The site on this acylphosphatase asks a binder to cover greasy surface and satisfy charges in the same small space. Along a helical stretch, tyrosine, methionine and tryptophan sit among arginines and acidic residues, with glycine and proline in the loops nearby. Burying the nonpolar groups can pay, but burying a charge without a partner is usually costly.

The target, from Actinomycetaceae, has the sequence: MSGDQYLKAVDVVVRGHVQGVGFRYRTMWAADEQGVAGWVRNEYDGSVKIHVEGVEHRVDMFLQTLRRGFPGARVSRLETSRSTPEGLRDFKVVY

The starting binder is a nanobody: QVQLQESGGGLVQAGGSLRLSCAASGSITRNPLMGWYRQAPGKQREFVAISFRDLTDYAGSVKGRFTISRDNAKNTVYLQMNSLEPEDTAVYYCNVEARPGYYWGQGTQVTVSA

Predicted complex (target, then binder):
């Protein structure tokens, strides 16, 4: 039974050649595939920031997809930290 | 397995237009992410356009000139390229995200002459 006991939230900062290369929309695809919620945003310093939350196993699989990488992007560093669930129901690109 | 077939490349004069097509076949999910990339000689493959559900995005260098579209019934993505410039000369590649990874087509050459 997946429920509240297994909820996980993670904040991610993605560094590298990750803006202007379709990264945010590929992140949205990855979230849709795993059924997790959150948001992704380009940051002024050239990084991409992600908040992801959902069932722990699904969040972990989402993070694995990010570590695999996406075409056209070059991730030099992926910095993760535990976060607090915000109660989100979808995954959005924000600005 | 997923197979990708690009078509529509060719030689065109600057200012002209081309429409690329990429048909995907095989084990494709209902909502595939599909995109276009290009590689000029001596350069890295670069992002051109992406389509996921009803959302699209473009590289800055092609915004306003290129339009990505798709026919979900045929699992086909298109790239309408207008106001072509010599700098658009490249091999254009289709890309599809599918489980467990992503797939590339063989590419189609676009050559824009001055």
């Amino acid at each position: 039974m997946s429920g509240d006991q297994y909820l996980k939230a993670v904040d991610v900062v993605v560094r590298g050649h990750v803006q202007g290369v379709g990264f945010r929309y590929r992140t949205m695809w990855a979230a849709d595939e795993q059924g997790v919620a959150g948001w992704v945003r380009n940051e002024y310093d050239g990084s991409v920031k992600i908040h992801v939350e959902g069932v722990e196993h699904r969040v972990d699989m989402f993070l694995q997809t990010l570590r695999r990488g996406f075409p056209g992007a070059r991730v030099s560093r992926l910095e993760t930290s535990r976060s607090t669930p915000e109660g989100l129901r979808d995954f959005k690109v924000v600005y | 397995q997923v197979q990708l077939q690009e078509s529509g490349g060719g030689l065109v004069q600057a200012g002209g237009s081309l429409r690329l097509s990429c048909a995907a076949s095989g084990s494709i999910t209902r909502n595939p992410l599909m995109g276009w990339y290009r590689q000029a000689p001596g350069k890295q493959r670069e992002f051109v356009a992406i389509s996921f559900r009803d959302l699209t995005d473009y590289a800055g260098s092609v915004k306003g000139r290129f339009t990505i579209s798709r026919d979900n019934a045929k699992n086909t993505v298109y790239l309408q390229m207008n106001s072509l410039e010599p700098e658009d000369t490249a091999v254009y590649y289709c890309n599809v995200e599918a489980r467990p990874g992503y797939y590339w087509g063989q590419g189609t050459q676009v050559t824009v002459s001055a």

Residues are numbered sequentially along each chain, not by an antibody scheme. All structures and binding effects here are computed, and none is measured.

At the start, the binder's Leu33, Ile50, Phe52 and Leu55 cover the target's helical face from Tyr25 to Trp29. Its Tyr37, Asn95 and Glu97 converge on target Arg26, while its Arg53 and Asp57 pair with target Asp32 and Arg24. Each candidate is made from the best design so far, the incumbent, and compared with it.

The first candidate is F52Y/R53K/P100G. In CDR2, Phe52 lies against the target's Met28, Trp29 and Asp32, and Arg53 forms a salt bridge with Asp32; Pro100 in CDR3 grazes target Arg68. This variant's predicted affinity is higher than the starting design's, and it becomes the incumbent. Tyr52 keeps the ring contacts and adds a hydrogen bond to Asp32, Lys53 preserves the salt bridge, and Gly100 makes no steady contact. A hydroxyl suits a ring that ends beside a carboxylate, though the changes share the credit.

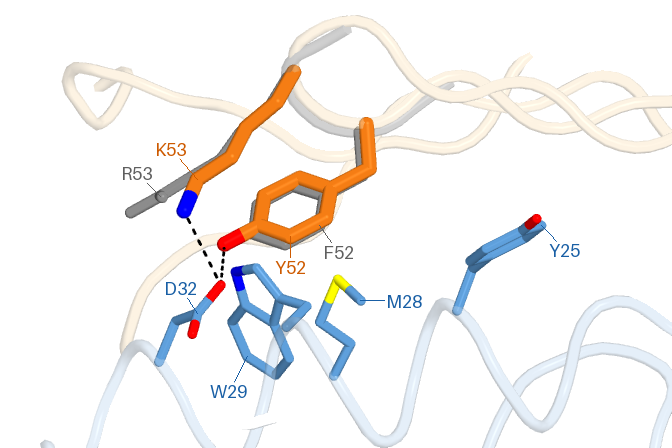
F52Y/R53K beside target Tyr25, Met28, Trp29 and Asp32, with old side chains gray, new ones orange and target residues blue. In every panel, a dashed line is a polar contact in that particular model; only those that persist from model to model count as bonds in the text.

L33W/Y52Q changes CDR1's Leu33, which rests on the target's Arg26 and Trp29, along with the new Tyr52. The variant is predicted to bind far less strongly. It has no reliable modelled position on the target, so there are no contacts to read. Tryptophan may crowd the space at 33, and glutamine lacks a flat face to lay against the helix.

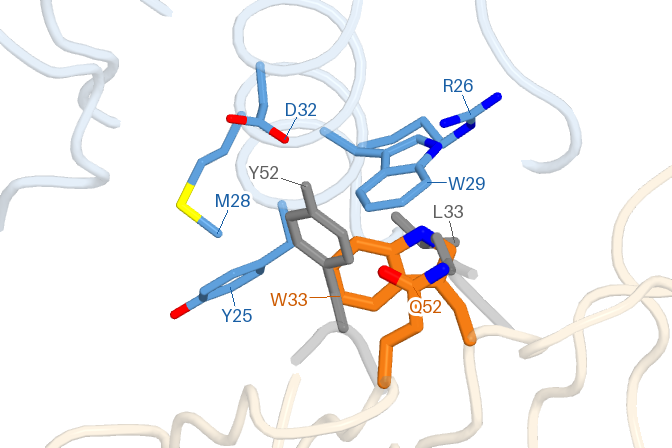
L33W/Y52Q with target Tyr25, Arg26, Met28, Trp29 and Asp32.

Y52G/T56S removes the ring over target Met28 and Trp29 and trims Thr56, which only brushes target Tyr25. In this binder, the pair is predicted to reduce binding sharply. Again the complex cannot be placed with confidence. Losing the whole tyrosine side chain is a likelier cause than losing a peripheral methyl group.

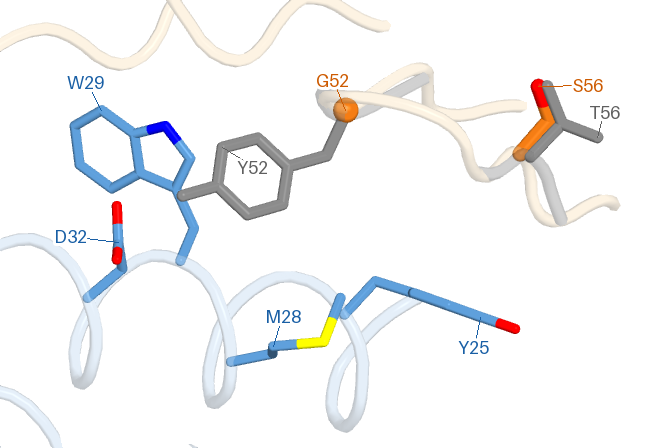
Y52G/T56S with target Tyr25, Met28, Trp29 and Asp32.

N31I/E97V/A98L puts nonpolar side chains around the target's Trp29. The binder's Asn31 and Ala98 only skim that ring, whereas Glu97 lies against it and pairs with target Arg26. Predicted affinity is much lower than the incumbent's. Val97 still meets Trp29 but cannot make the salt bridge, Ile31 and Leu98 remain marginal, and binder Asn95 loses touch with target Pro71. The changes appear to give up a charge partner for little new burial.

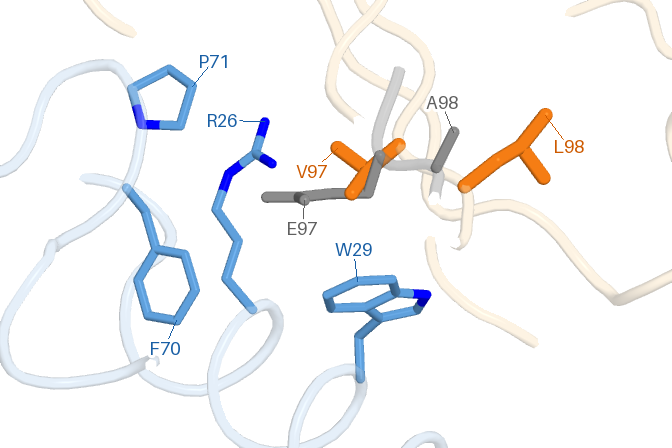
E97V/A98L with target Arg26, Trp29, Phe70 and Pro71.

Y52F/A59Y/N95F alters Tyr52, hydrogen-bonded to target Asp32; Ala59, which has no steady contact; and Asn95, which hydrogen-bonds to target Arg26 and touches Pro71. This candidate is expected to bind less strongly. Phe52 loses its hydrogen bond, Tyr59 just reaches target Gly20, and Phe95 settles against target Phe70 and Pro71. The binder's Asn31 and Tyr102 gain hydrogen bonds, but its Tyr37 lets go of Arg26 and its Ile50 leaves the helix. A ring at 95 may disturb the polar arrangement around the arginine.

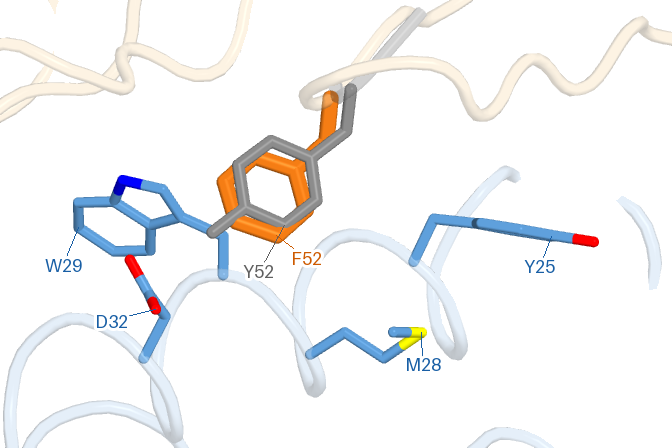
Y52F with target Tyr25, Met28, Trp29 and Asp32.

Y52T/L55Y/Y102A changes Tyr52 on the helix, Leu55 against target Tyr25 and Met28, and Tyr102 against target Phe70 and Pro71. Together, these changes are expected to reduce binding greatly. Thr52 makes only glancing contact, Ala102 has no steady partner, and the salt bridge from binder Lys53 to Asp32 disappears. Tyr55 reaches the same residues as the leucine, so a ring there does not seem to make up for those removed.

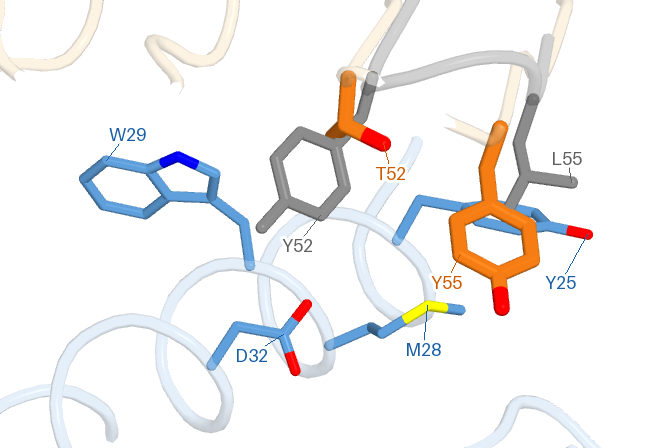
Y52T/L55Y with target Tyr25, Met28, Trp29 and Asp32.

L33G/Y52W/E97T replaces residues that all touch the target's Trp29, with Leu33 and Glu97 also engaging Arg26. Modelled affinity falls far below the incumbent's. No dependable binding arrangement emerges. A stripped side chain, an enlarged ring and a lost charge could each contribute, and their effects cannot be separated.

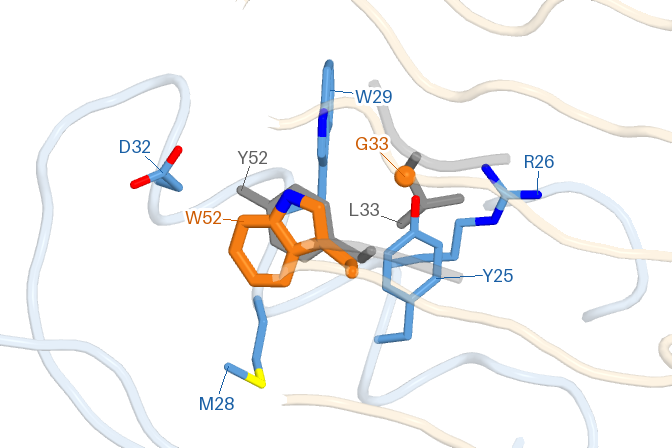
Y52W/L33G with target Tyr25, Arg26, Met28, Trp29 and Asp32.

K53G/T56I changes Lys53, the salt-bridge partner of target Asp32, and Thr56 at the fringe of target Tyr25. The variant is predicted to bind less strongly. Gly53 has no steady contact and Ile56 stays peripheral, while binder Gln44 picks up a hydrogen bond to target Arg74. The missing charge pair is the simplest explanation.

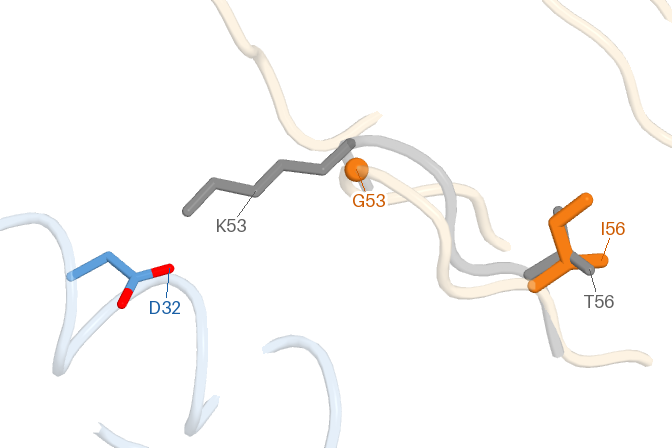
K53G/T56I with target Asp32.

Y52K/R99H exchanges the ring on target Met28, Trp29 and Asp32 for a positive charge, and alters Arg99, which has no steady contact. In this binder, the combination strongly reduces predicted binding. The binder's placement becomes uncertain. Lysine could in principle pair with Asp32, but a flexible chain is presumably a poor cover for the nonpolar surface beside it.

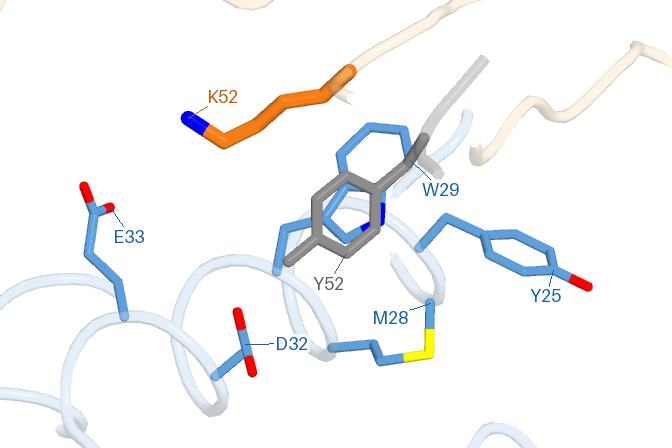
Y52K with target Tyr25, Met28, Trp29, Asp32 and Glu33.

L33Q/E97V/Y102I changes Leu33 and Glu97, both on the target's Arg26 and Trp29, and Tyr102 on its Phe70 and Pro71. Computed affinity is far lower than the incumbent's, and no trustworthy complex results. Plausibly, a polar amide fits badly against Trp29, and once again nothing replaces the charge that paired with Arg26.

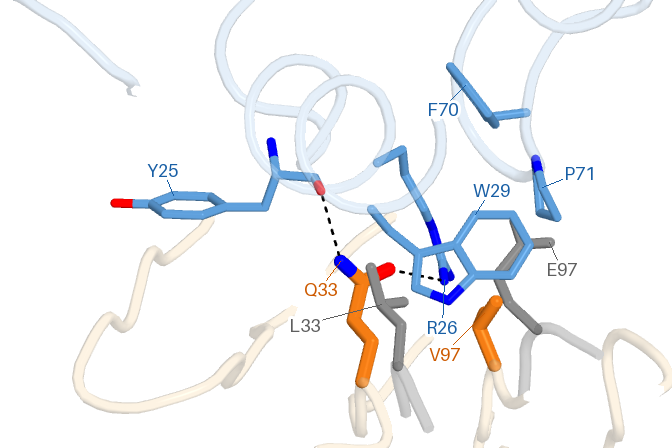
L33Q/E97V with target Tyr25, Arg26, Trp29, Phe70 and Pro71.

E97G/Y102D removes Glu97, with its salt bridge to target Arg26 and contact with Trp29, and replaces Tyr102 on target Phe70 and Pro71. This variant is predicted to bind more strongly, and it is the new incumbent. Gly97 is left with faint contacts, and Asp102 takes over the salt bridge, although binder Tyr37 and Asn95 loosen their hold on Pro71. Unlike the earlier changes at 97, this pair moves the carboxylate to another position. Arg26 seems to want an acidic partner, which 102 may present better.

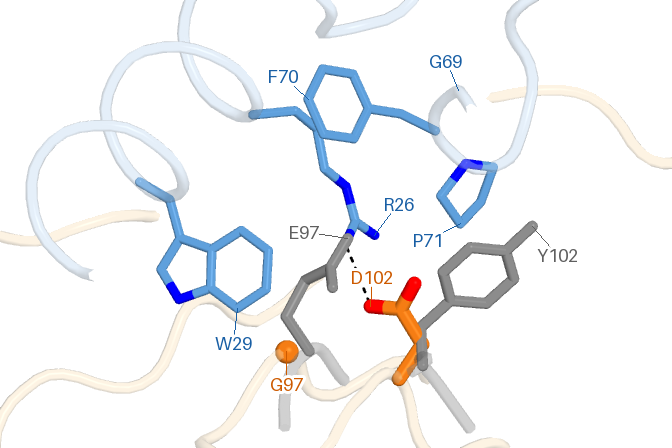
Y102D/E97G with target Arg26, Trp29, Gly69, Phe70 and Pro71.

N31F/R99N/D102Y changes Asn31, now out of steady contact; Arg99, which grazes target Glu33; and Asp102, paired with target Arg26. The set is predicted to reduce binding. Phe31 finds no partner and Asn99 stays marginal. Tyr102 spreads across the target's Arg26, Trp29, Phe70 and Pro71, and binder Pro32 gains contact with Trp29, but this broader coverage apparently does not repay the lost salt bridge.

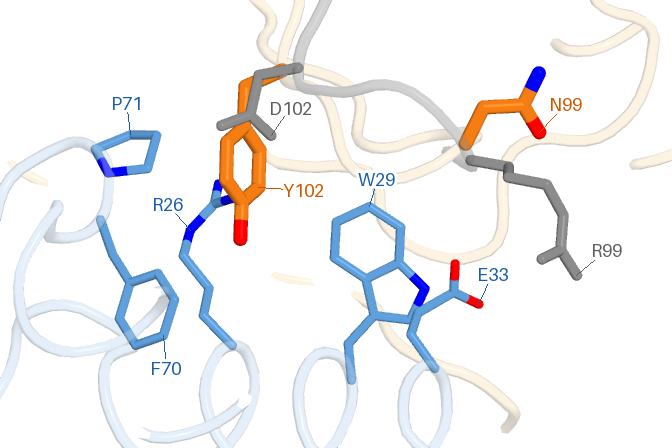
D102Y/R99N with target Arg26, Trp29, Glu33, Phe70 and Pro71.

Y52F/D102Y restores the starting residues in place of Tyr52, hydrogen-bonded to target Asp32, and Asp102, paired with target Arg26. Its computed affinity is lower than the incumbent's. Phe52 keeps the ring contacts without the hydrogen bond, and Tyr102 meets only target Pro71. With glycine at 97, Arg26 again has no acidic partner. Either polar loss could account for the drop.

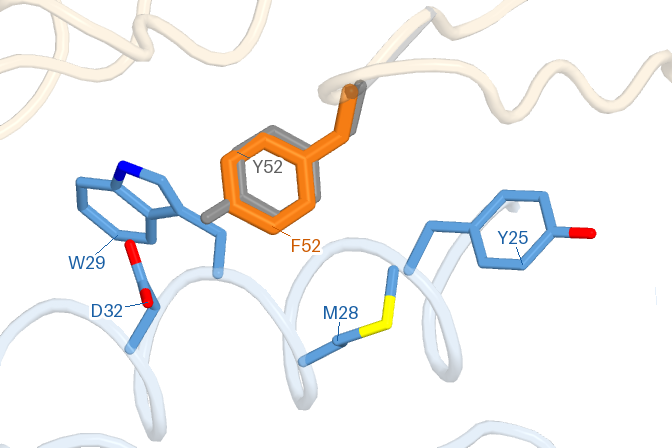
Y52F with target Tyr25, Met28, Trp29 and Asp32.

L55G/G101R removes the leucine lying on target Tyr25 and Met28 and adds a side chain at Gly101, which has no steady contact. The variant is expected to bind more strongly and takes over as incumbent. Gly55 and Arg101 make only light contact, with target Tyr25 and Trp29 respectively, and the gains appear elsewhere. Binder Tyr52 extends to Tyr25, Tyr37 regains its hydrogen bond to the Pro71 backbone, and the Gly100 backbone hydrogen-bonds to target Glu33. The loops may seat better, though neither change is tested alone.

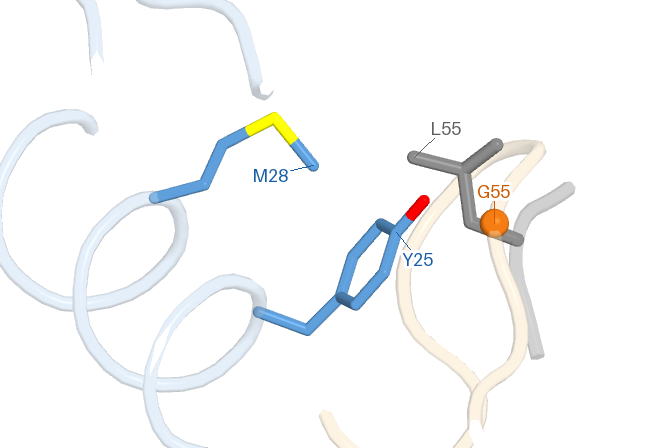
L55G with target Tyr25 and Met28.

L33E/G55M puts an acid in place of Leu33, on the target's Arg26 and Trp29, and a long side chain at Gly55, near its Tyr25. In this binder, the pair is expected to reduce binding severely. Glu33 of the binder forms a salt bridge with Arg26, and Met55 covers Tyr25 and Met28. However, binder Tyr37 loses its hydrogen bonds to Arg26 and Pro71, and Tyr52 withdraws from Tyr25. Another acid may disrupt the arginine's existing partners, and bulk at 55 may displace Tyr52.

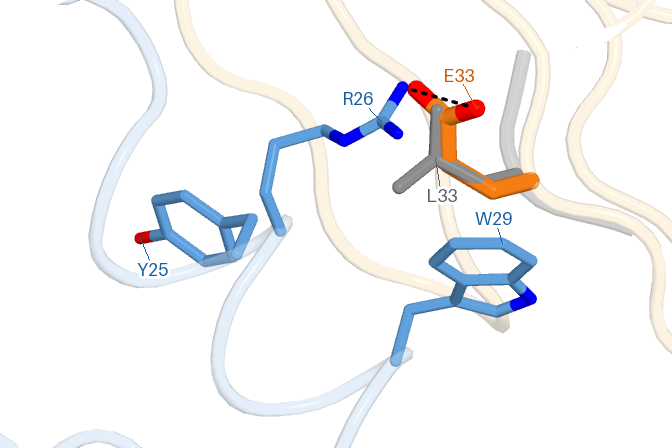
L33E with target Tyr25, Arg26 and Trp29.

L33V/T56K shortens Leu33, against target Arg26 and Trp29, and adds a charge at Thr56, on the edge of target Tyr25. Predicted affinity is about the same, and the incumbent stays. Val33 retains the leucine's partners, Lys56 remains peripheral, and binder Asp102 gains contact with target Pro71. A smaller aliphatic side chain appears sufficient at 33.

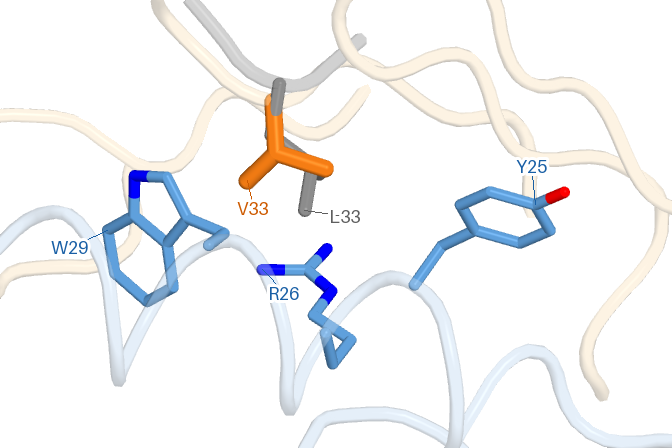
L33V with target Tyr25, Arg26 and Trp29.

L33I/Y52H changes Leu33, on the target's Arg26 and Trp29, and Tyr52, which spans its Tyr25, Met28, Trp29 and Asp32. This candidate is predicted to bind less strongly. Ile33 adds contact with Tyr25 while binder Ile50 loses it, and His52 covers the nonpolar residues but no longer reaches Asp32. New contacts from binder Asp54, Arg99 and Asp102 do not compensate. Since valine seems tolerated at 33, the shorter ring at 52 is the likelier cause.

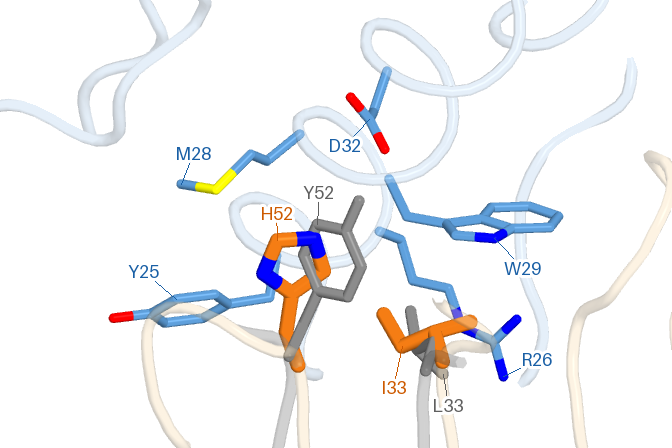
Y52H/L33I with target Tyr25, Arg26, Met28, Trp29 and Asp32.

The best design overall carries F52Y/R53K/L55G/E97G/P100G/G101R/Y102D. It is predicted to bind far better than the start, with a confidently modelled interface: QVQLQESGGGLVQAGGSLRLSCAASGSITRNPLMGWYRQAPGKQREFVAISYKDGTDYAGSVKGRFTISRDNAKNTVYLQMNSLEPEDTAVYYCNVGARGRDYWGQGTQVTVSA

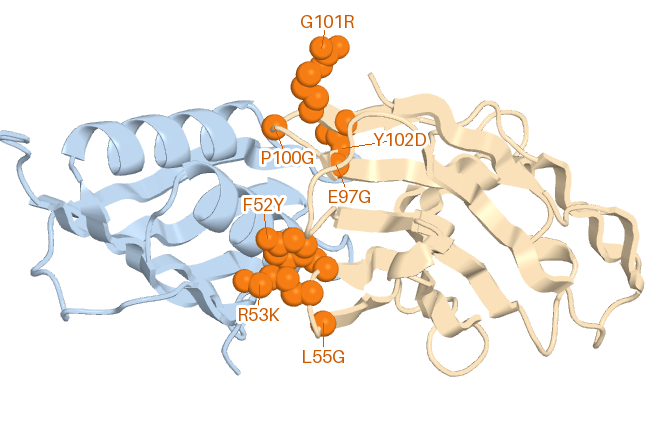
The whole final complex, with the target pale blue, the binder pale orange and side chains that differ from the start as orange spheres.

The predictions favor a binder that covers the helix and gives its charges well-placed partners, with the caution that every candidate combines changes. At binder position 52 they favor tyrosine, whose ring covers the target's Tyr25, Met28 and Trp29 while its hydroxyl reaches Asp32. Position 53 suits a positive charge for that same aspartate, and 33 suits a modest aliphatic residue such as leucine or valine. Target Arg26 is best served by Asp102, paired with glycine at 97, and by hydrogen bonds from Tyr37 and Asn95. Glycine at 55, together with Arg101, is preferred to a bulky side chain.

The final interface also rests on binder residues that are never varied: Phe47 on the target's Gly20, Val21 and Gly22, Ile50 on Tyr25 and Arg26, Asp57 paired with Arg24, and Tyr37 and Trp104 on Pro71. The predictions argue against replacing Tyr52, making position 33 polar, very large or empty, and leaving Arg26 without an acidic partner. They give little reason to add nonpolar bulk at the rim, where it gains few contacts.